# Side-chain swaps in a nanobody against a NifU C-terminal domain

A surface that mixes nonpolar and charged side chains poses a double problem: a binder must cover the nonpolar ones while leaving the charges paired or exposed to water. The largely helical site studied here, on the NIF system FeS cluster assembly NifU C-terminal domain-containing protein from Candidatus Uhrbacteria, is such a surface. All structures and effects were computed, and none came from experiment.

Target: MDARLQIEEGIAHLKPILASAGRAIDVVEVATPKAVIRLSGFCGGCACSDSYKQGLRDLIAERCPELTDISFIEV

Starting nanobody: EVQLVESGGGLVQPGGSLRLSCAASGFTISDYYMAWFRQAPGKEREFVAESSSRGVYFYGASVVGRFTMSRDDSKNTVYLQMNSLRAEDTAVYYCAAAPSGSYSGDYDYWGQGTLVTVSS

Predicted structure:
């Protein structure tokens, strides 16, 4: 089971919602144990950005527990 | 017949709280993304919250920190706890469902809505 596809399935319904507000979540890299996720159009360090980071960590922990090194790029 | 029935709406003062429920029938929510949306008069429908089939939650920017979604698969029900309510939260709140494994971004099922009015 492809970890990138598991993450993509988990955020698929969010992507059009985010896009209408000028925001995006992109999976940049998945190389076990590492995942790199880019958050575009969020306020860096704001409650909304932090909430999505926590949701993505929860998603990865549930769907892809082998990915233990999760980092975010905010643009 | 598939049905989503929202309840718990009403009139509340600013700063108050309400808890909405959405009871599903005709399918089991355990294999579905469940979501809350809202629509105020004259405005486009706005995303409020989503729960994955496995209980991972995401929230809209306007409600993060104030609203908490939860699911109870044993009751086939999802909830929205709304705290620190504001006048701009006034809307009809809708429950929606989409099957897991879909990449379409579309929700298959929608409830009729429950009205929340935040007014002094």
């Amino acid at each position: 089971m492809d970890a990138r596809l598991q993450i993509e399935e988990g955020i698929a319904h969010l992507k059009p919602i985010l896009a209408s507000a000028g925001r995006a979540i992109d999976v940049v890299e998945v190389a076990t144990p590492k995942a790199v996720i880019r958050l575009s159009g969020f306020c860096g360090g704001c409650a909304c950005s932090d909430s999505y980071k926590q949701g993505l960590r929860d998603l990865i922990a549930e769907r892809c527990p082998e990915l233990t090194d999760i980092s975010f790029i905010e643009v | 017949e598939v049905q989503l029935v929202e309840s718990g709406g009403g009139l509340v003062q600013p700063g108050g709280s309400l808890r909405l429920s959405c009871a599903a029938s005709g399918f089991t929510i355990s294999d579905y993304y469940m979501a809350w949306f809202r629509q105020a008069p004259g405005k486009e429908r706005e995303f409020v919250a989503e729960s994955s089939s496995r209980g991972v939650y995401f929230y809209g920017a306007s409600v993060v920190g104030r609203f908490t979604m939860s699911r109870d698969d044993s009751k086939n029900t999802v909830y929205l706890q709304m705290n620190s309510l504001r006048a701009e939260d006034t809307a009809v709140y809708y429950c929606a469902a989409a099957p897991s494994g879909s990449y379409s971004g579309d929700y298959d099922y929608w409830g009729q809505g429950t009205l929340v009015t935040v007014s002094s």

Numbering runs sequentially along each chain rather than by an antibody scheme. In the starting model, the binder's Tyr33, Gly101 and Tyr103 met the target's Glu9, while Ala98 and Tyr107 lay against its His13. The binder's Phe37 and Phe47 covered the target's Ile17, and CDR2 ran along the helix bearing the target's Tyr52 and Glu62. Each round compared one swap with the working design, the best up to that point.

## Round 1: R54I

The predicted effect of R54I in CDR2 was negative. Arg54 had formed a salt bridge with the target's Glu62, although it also lay near the like charge of Arg63. Isoleucine kept only the packing on Glu62, suggesting that a nonpolar side chain suited this charged patch poorly.

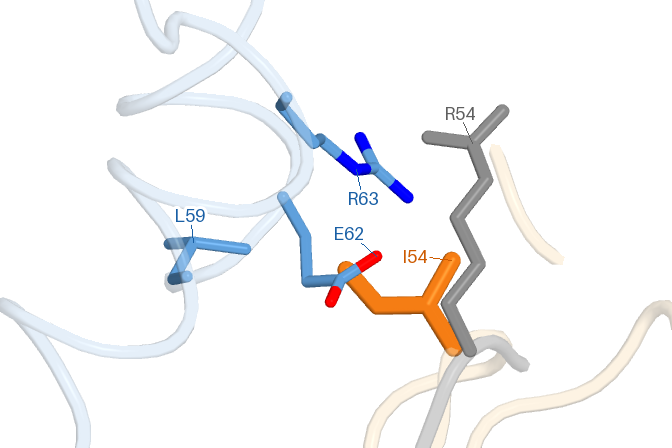
Close-up of R54I, with the old side chain in gray, the new one in orange and the target's Leu59, Glu62 and Arg63 in blue. The close-ups each come from a single predicted structure, whose polar contacts are dashed; the description keeps to bonds found in a majority of the models.

## Round 2: Y33K

Y33K, in CDR1, came out far behind in the prediction. Tyr33 had hydrogen-bonded to the target's Glu9 and packed against both Glu9 and His13. With lysine, the nanobody could not be placed reliably. A flexible positive side chain apparently could not replace the ring, even beside a glutamate.

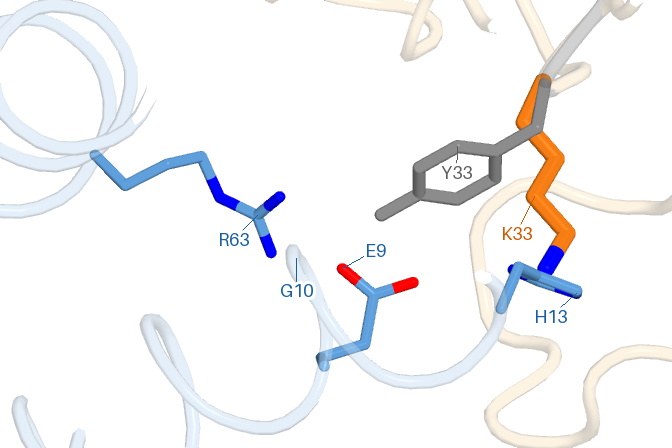
Y33K laid onto the earlier design's pose, with the target's Glu9, Gly10, His13 and Arg63.

## Round 3: A98L

A98L in CDR3 had a positive predicted effect and entered the working design. Both residues packed against the target's His13, but the larger leucine probably covered the ring more fully. The binder's Glu50 also gained packing and a hydrogen bond with His13, while Tyr33 loosened its hold on the target's Glu9 and Phe37 left Ile17.

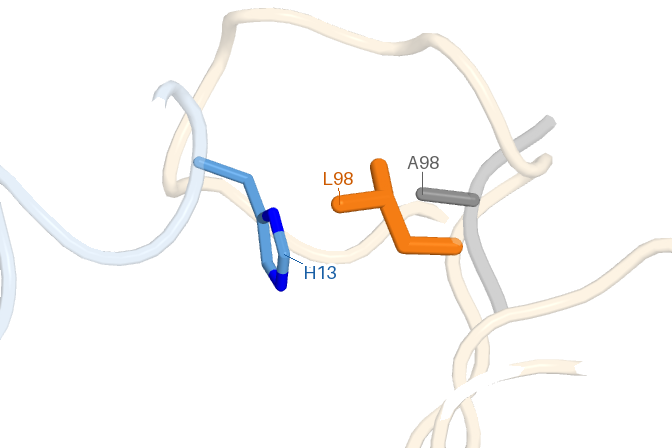
A98L beside the target's His13.

## Round 4: Y103H

With Y103H in CDR3, the prediction was essentially unchanged, and tyrosine stayed. Tyr103 now rested on the target's Ala12, and histidine did the same. Either ring seemed adequate for so small a partner.

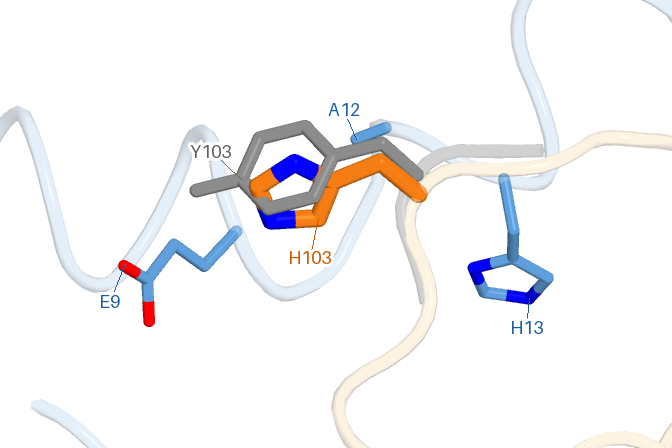
Y103H with the target's Glu9, Ala12 and His13.

## Round 5: R54E

R54E came out ahead in the prediction and was carried forward. The CDR2 side chain still packed on the target's Glu62, but its salt bridge moved from Glu62 to Arg63. Given the result with isoleucine, the position seemed to favor a charge, and a negative one more than a positive one.

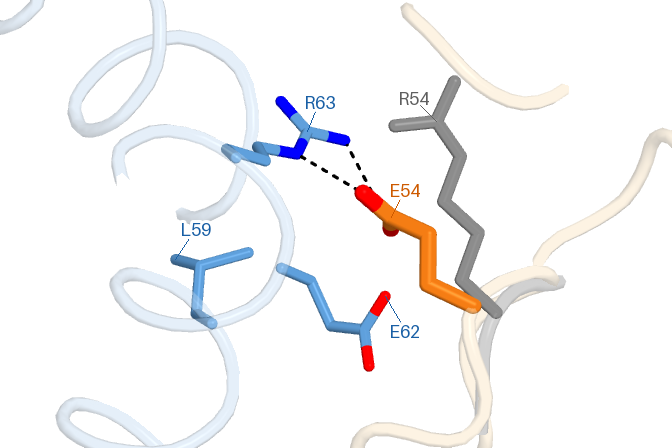
R54E with the target's Leu59, Glu62 and Arg63.

## Round 6: V56N

For V56N in CDR2, the predicted effect was strongly negative. Valine had packed against the target's Gly55, Asp58 and Leu59, and asparagine lost Gly55. Its amide made no hydrogen bond to the target, so it probably paid a price for shedding water beside a leucine.

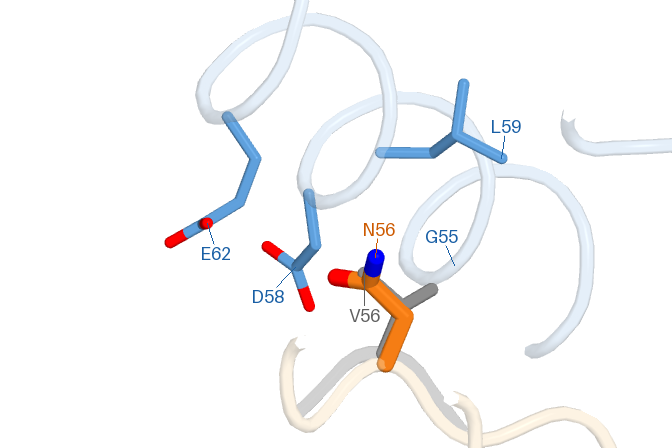
V56N with the target's Gly55, Asp58, Leu59 and Glu62.

## Round 7: Y103H

Y103H, applied to the updated working design, was neutral in the prediction and was not kept. Tyrosine had reached the target's Glu9 and Ala12, whereas histidine reached only Ala12. The Glu9 packing therefore appeared dispensable.

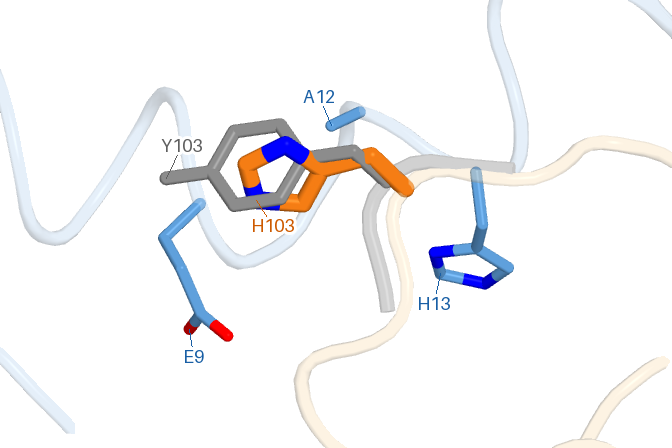
Y103H near the target's Glu9, Ala12 and His13.

## Round 8: Y57K

Y57K in CDR2 made no appreciable difference to the prediction, so Tyr57 remained. Both side chains only grazed the target's Gly55, leaving little direct interaction to gain or lose.

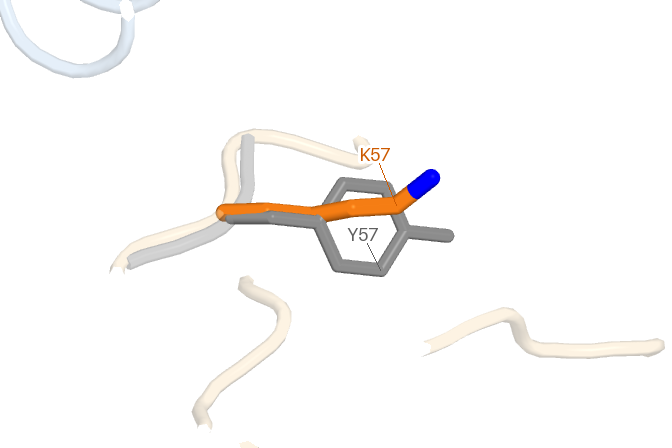
Y57K, with no target residue close enough to draw.

## Round 9: G101S

The predicted effect of G101S in CDR3 was negligible, and glycine was retained. Its backbone hydrogen bond to the target's Glu9 vanished with serine, but the binder's Tyr103 formed a hydrogen bond to Glu9, possibly compensating.

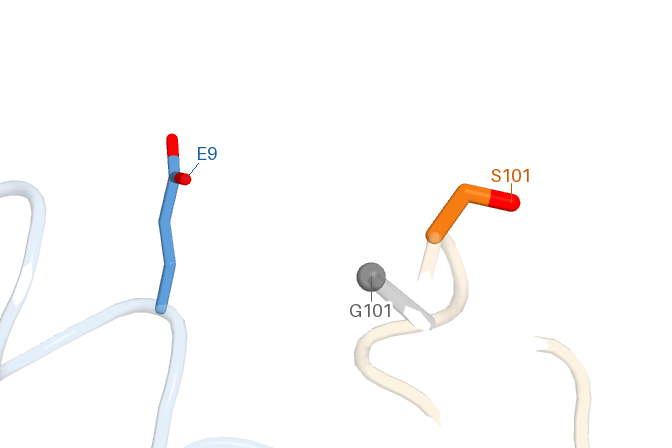
G101S beside the target's Glu9.

## Round 10: S100H

S100H in CDR3 came out ahead in the prediction and joined the working design. Neither residue touched the target consistently, so any benefit was presumably indirect. The binder's Ser53 gained a hydrogen bond to the target's Glu62, while the binder's Glu54 lost its salt bridge and Val56 and Tyr103 gave up some packing. These shifts did not clearly explain the gain.

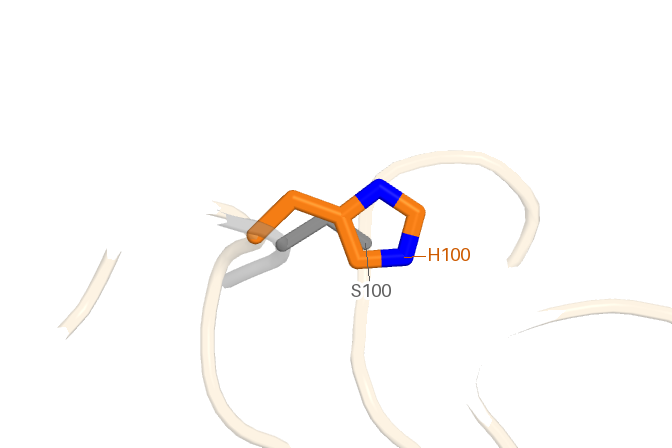
S100H, with no target residue within drawing range.

## Round 11: Y103H

Alongside His100, Y103H again left the prediction level and was set aside. Both rings packed on the target's Ala12, so this CDR3 position seemed not to need the tyrosine hydroxyl.

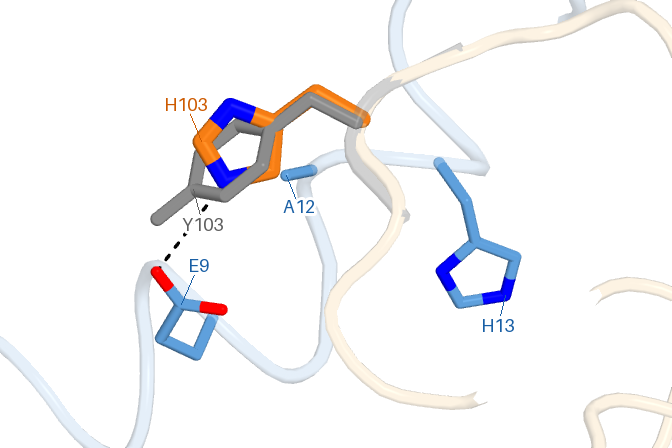
Y103H shown with the target's Glu9, Ala12 and His13.

## Round 12: P99R

P99R in CDR3 had a large negative predicted effect. Neither side chain made lasting target contact, but the binder's Glu50 slipped off the target's Leu14, and the Ser53 bond to the target's Glu62 disappeared. Proline restricts the backbone and may have held the loop in shape.

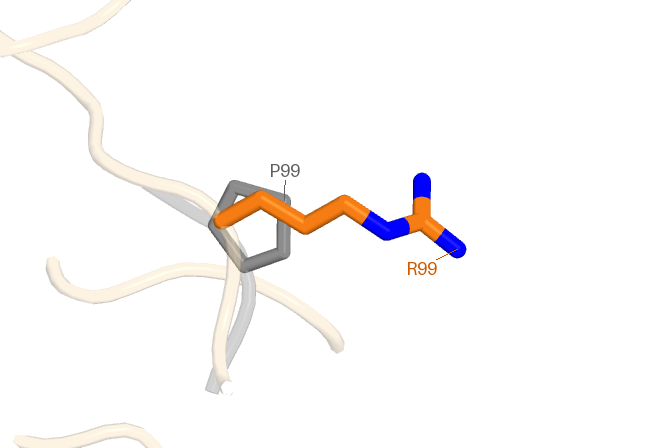
P99R, with no target residue near enough to show.

## Round 13: F58W

The prediction put F58W behind the working design. In CDR2, Phe58 packed against the target's Leu14, Tyr52, Gly55 and Leu56. Tryptophan kept these contacts and reached Ile11, but the binder's Glu50 lost Leu14 and Ser53 lost Glu62. The larger ring may have crowded a pocket that phenylalanine already filled.

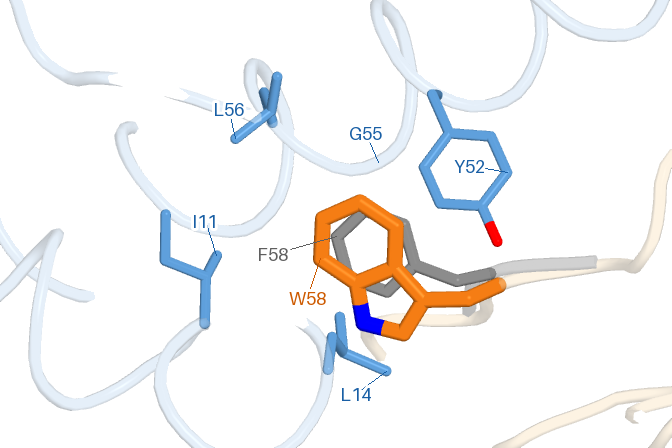
F58W among the target's Ile11, Leu14, Tyr52, Gly55 and Leu56.

## Round 14: D106E

D106E in CDR3 came out about even in the prediction and was not adopted. It lengthened the side chain while preserving its charge, and neither version engaged the target steadily.

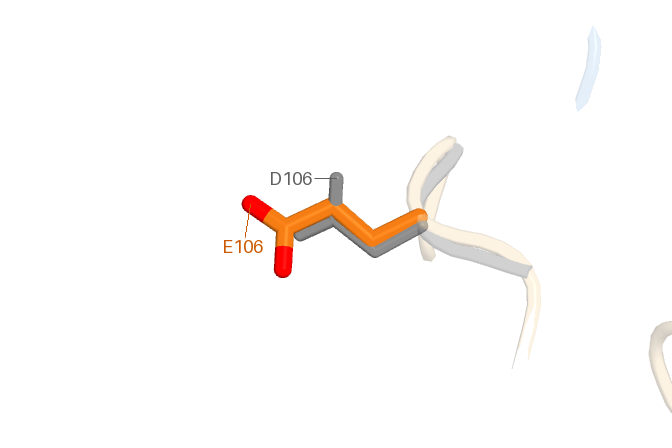
D106E, with no target residue close enough to appear.

## Round 15: Y59D

The predicted effect of Y59D in CDR2 was sharply negative. Tyrosine had only brushed the target's Ser51 and Tyr52, whereas aspartate hydrogen-bonded to Ser51 and, through its backbone, to Tyr52. However, the binder's Ala61 left the target's Cys48, and Glu50 and Ser53 also lost contacts. The new bonds may have come at the cost of the surrounding fit.

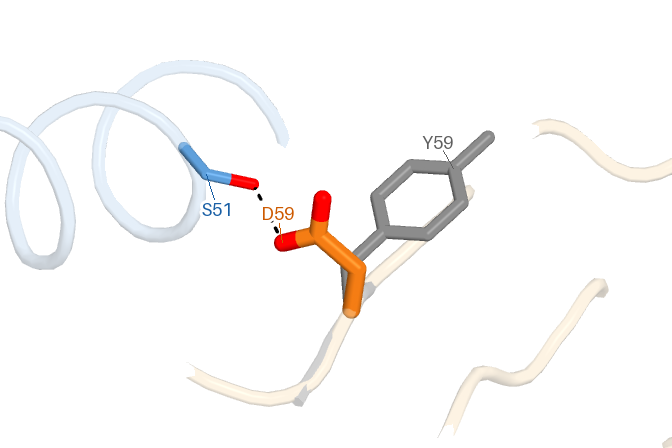
Y59D beside the target's Ser51.

## Round 16: G101L

G101L fell far behind in the prediction. Glycine had lightly touched the target's Glu9, while leucine found no stable contact and the binder's Ser53 lost its bond to Glu62. Since serine had been tolerated earlier, this part of CDR3 probably accepted a small residue but not a bulky nonpolar one.

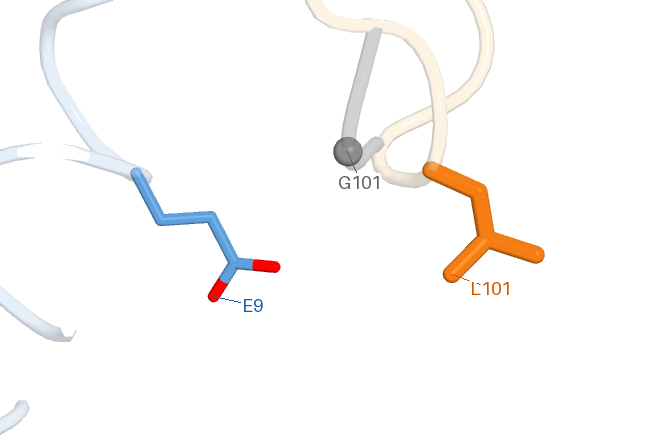
G101L near the target's Glu9.

## Round 17: F58M

For F58M, the predicted effect was strongly negative. Methionine touched the same target residues as phenylalanine, and the binder's Tyr33 even gained hydrogen bonds, although Glu50 and Tyr103 lost packing. Together with the tryptophan result, this suggested that the pocket preferred a rigid ring of phenylalanine's size.

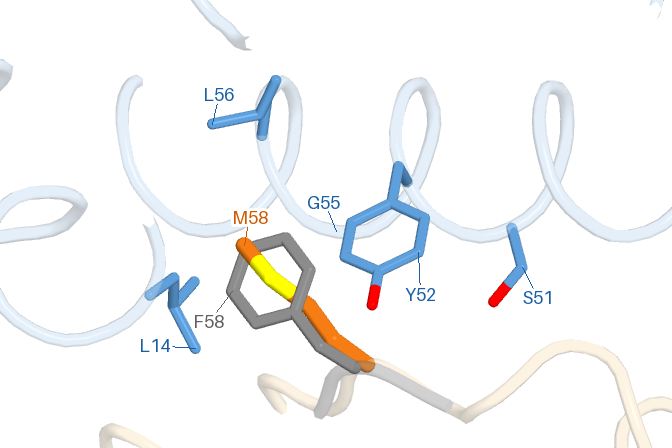
F58M among the target's Leu14, Ser51, Tyr52, Gly55 and Leu56.

## Round 18: Y33A

Y33A came out far behind in the prediction. Tyr33 by now packed only on the target's His13, yet trimming it to alanine left no dependable binding pose. As with lysine, losing the CDR1 ring seemed to remove an anchor.

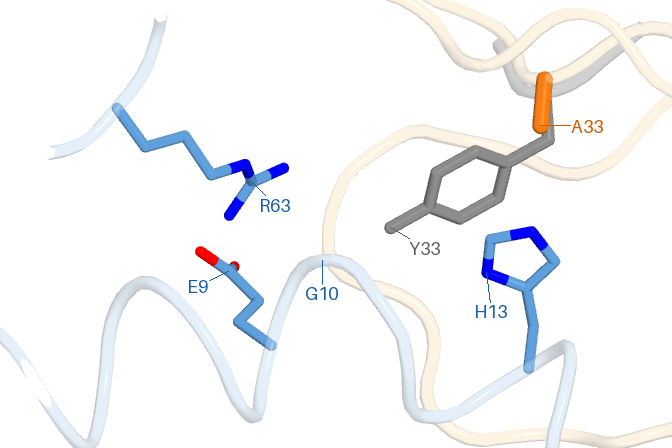
Y33A laid onto the earlier design's pose, with the target's Glu9, Gly10, His13 and Arg63.

## Round 19: Y57W

Y57W had a large negative predicted effect. Like tyrosine and lysine, tryptophan scarcely touched the target's Gly55, so direct contacts did not explain the result. The binder's Glu50 and Ser53 lost their contacts with the target's Leu14 and Glu62, respectively, perhaps because the bulkier ring disturbed CDR2.

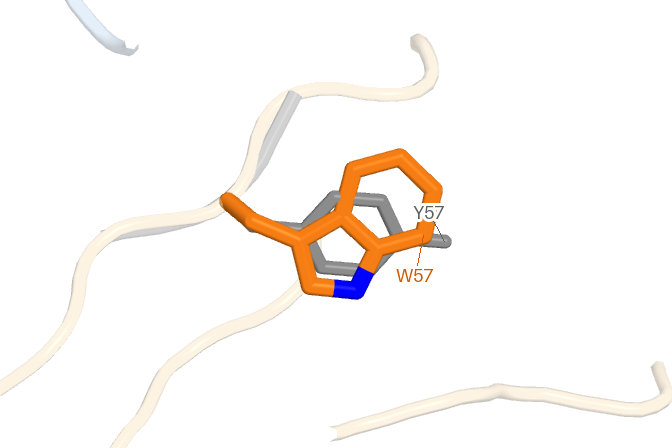
Y57W, with no target residue near enough to draw.

## The final design

The best design combined R54E, A98L and S100H. It came out far ahead of the start in the prediction, with a confidently modelled interface.

Final nanobody: EVQLVESGGGLVQPGGSLRLSCAASGFTISDYYMAWFRQAPGKEREFVAESSSEGVYFYGASVVGRFTMSRDDSKNTVYLQMNSLRAEDTAVYYCAALPHGSYSGDYDYWGQGTLVTVSS

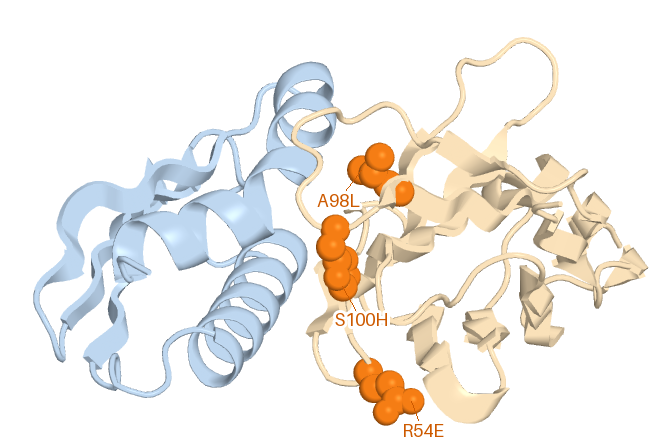
The final complex, with the target in pale blue, the binder in pale orange and the side chains that differ from the start as orange spheres.

## What this target wants from a binder

The predictions favored an interface built around two target features. His13 was best served by the binder's aromatic Tyr33 and nonpolar Leu98, with Glu50 supplying a hydrogen bond. The pocket lined by Leu14, Tyr52, Gly55 and Leu56 preferred phenylalanine at binder position 58, with nonpolar Val56 nearby against the target's Leu59. The binder's Phe47, Ala61 and Val64 added framework packing, though they were never varied.

Near the target's Glu62 and Arg63, glutamate was favored at binder position 54, although its salt bridge did not persist in the final model, where Ser53 bonded to Glu62. Position 103 accepted tyrosine or histidine. Away from direct contact, the predictions favored Pro99, His100 and a small residue at 101.

They argued against removing the ring at binder position 33, a larger or more flexible side chain at 58, isoleucine at 54, a polar amide at 56, tryptophan at 57 and aspartate at 59. Extra contacts alone did not reliably signal stronger predicted binding.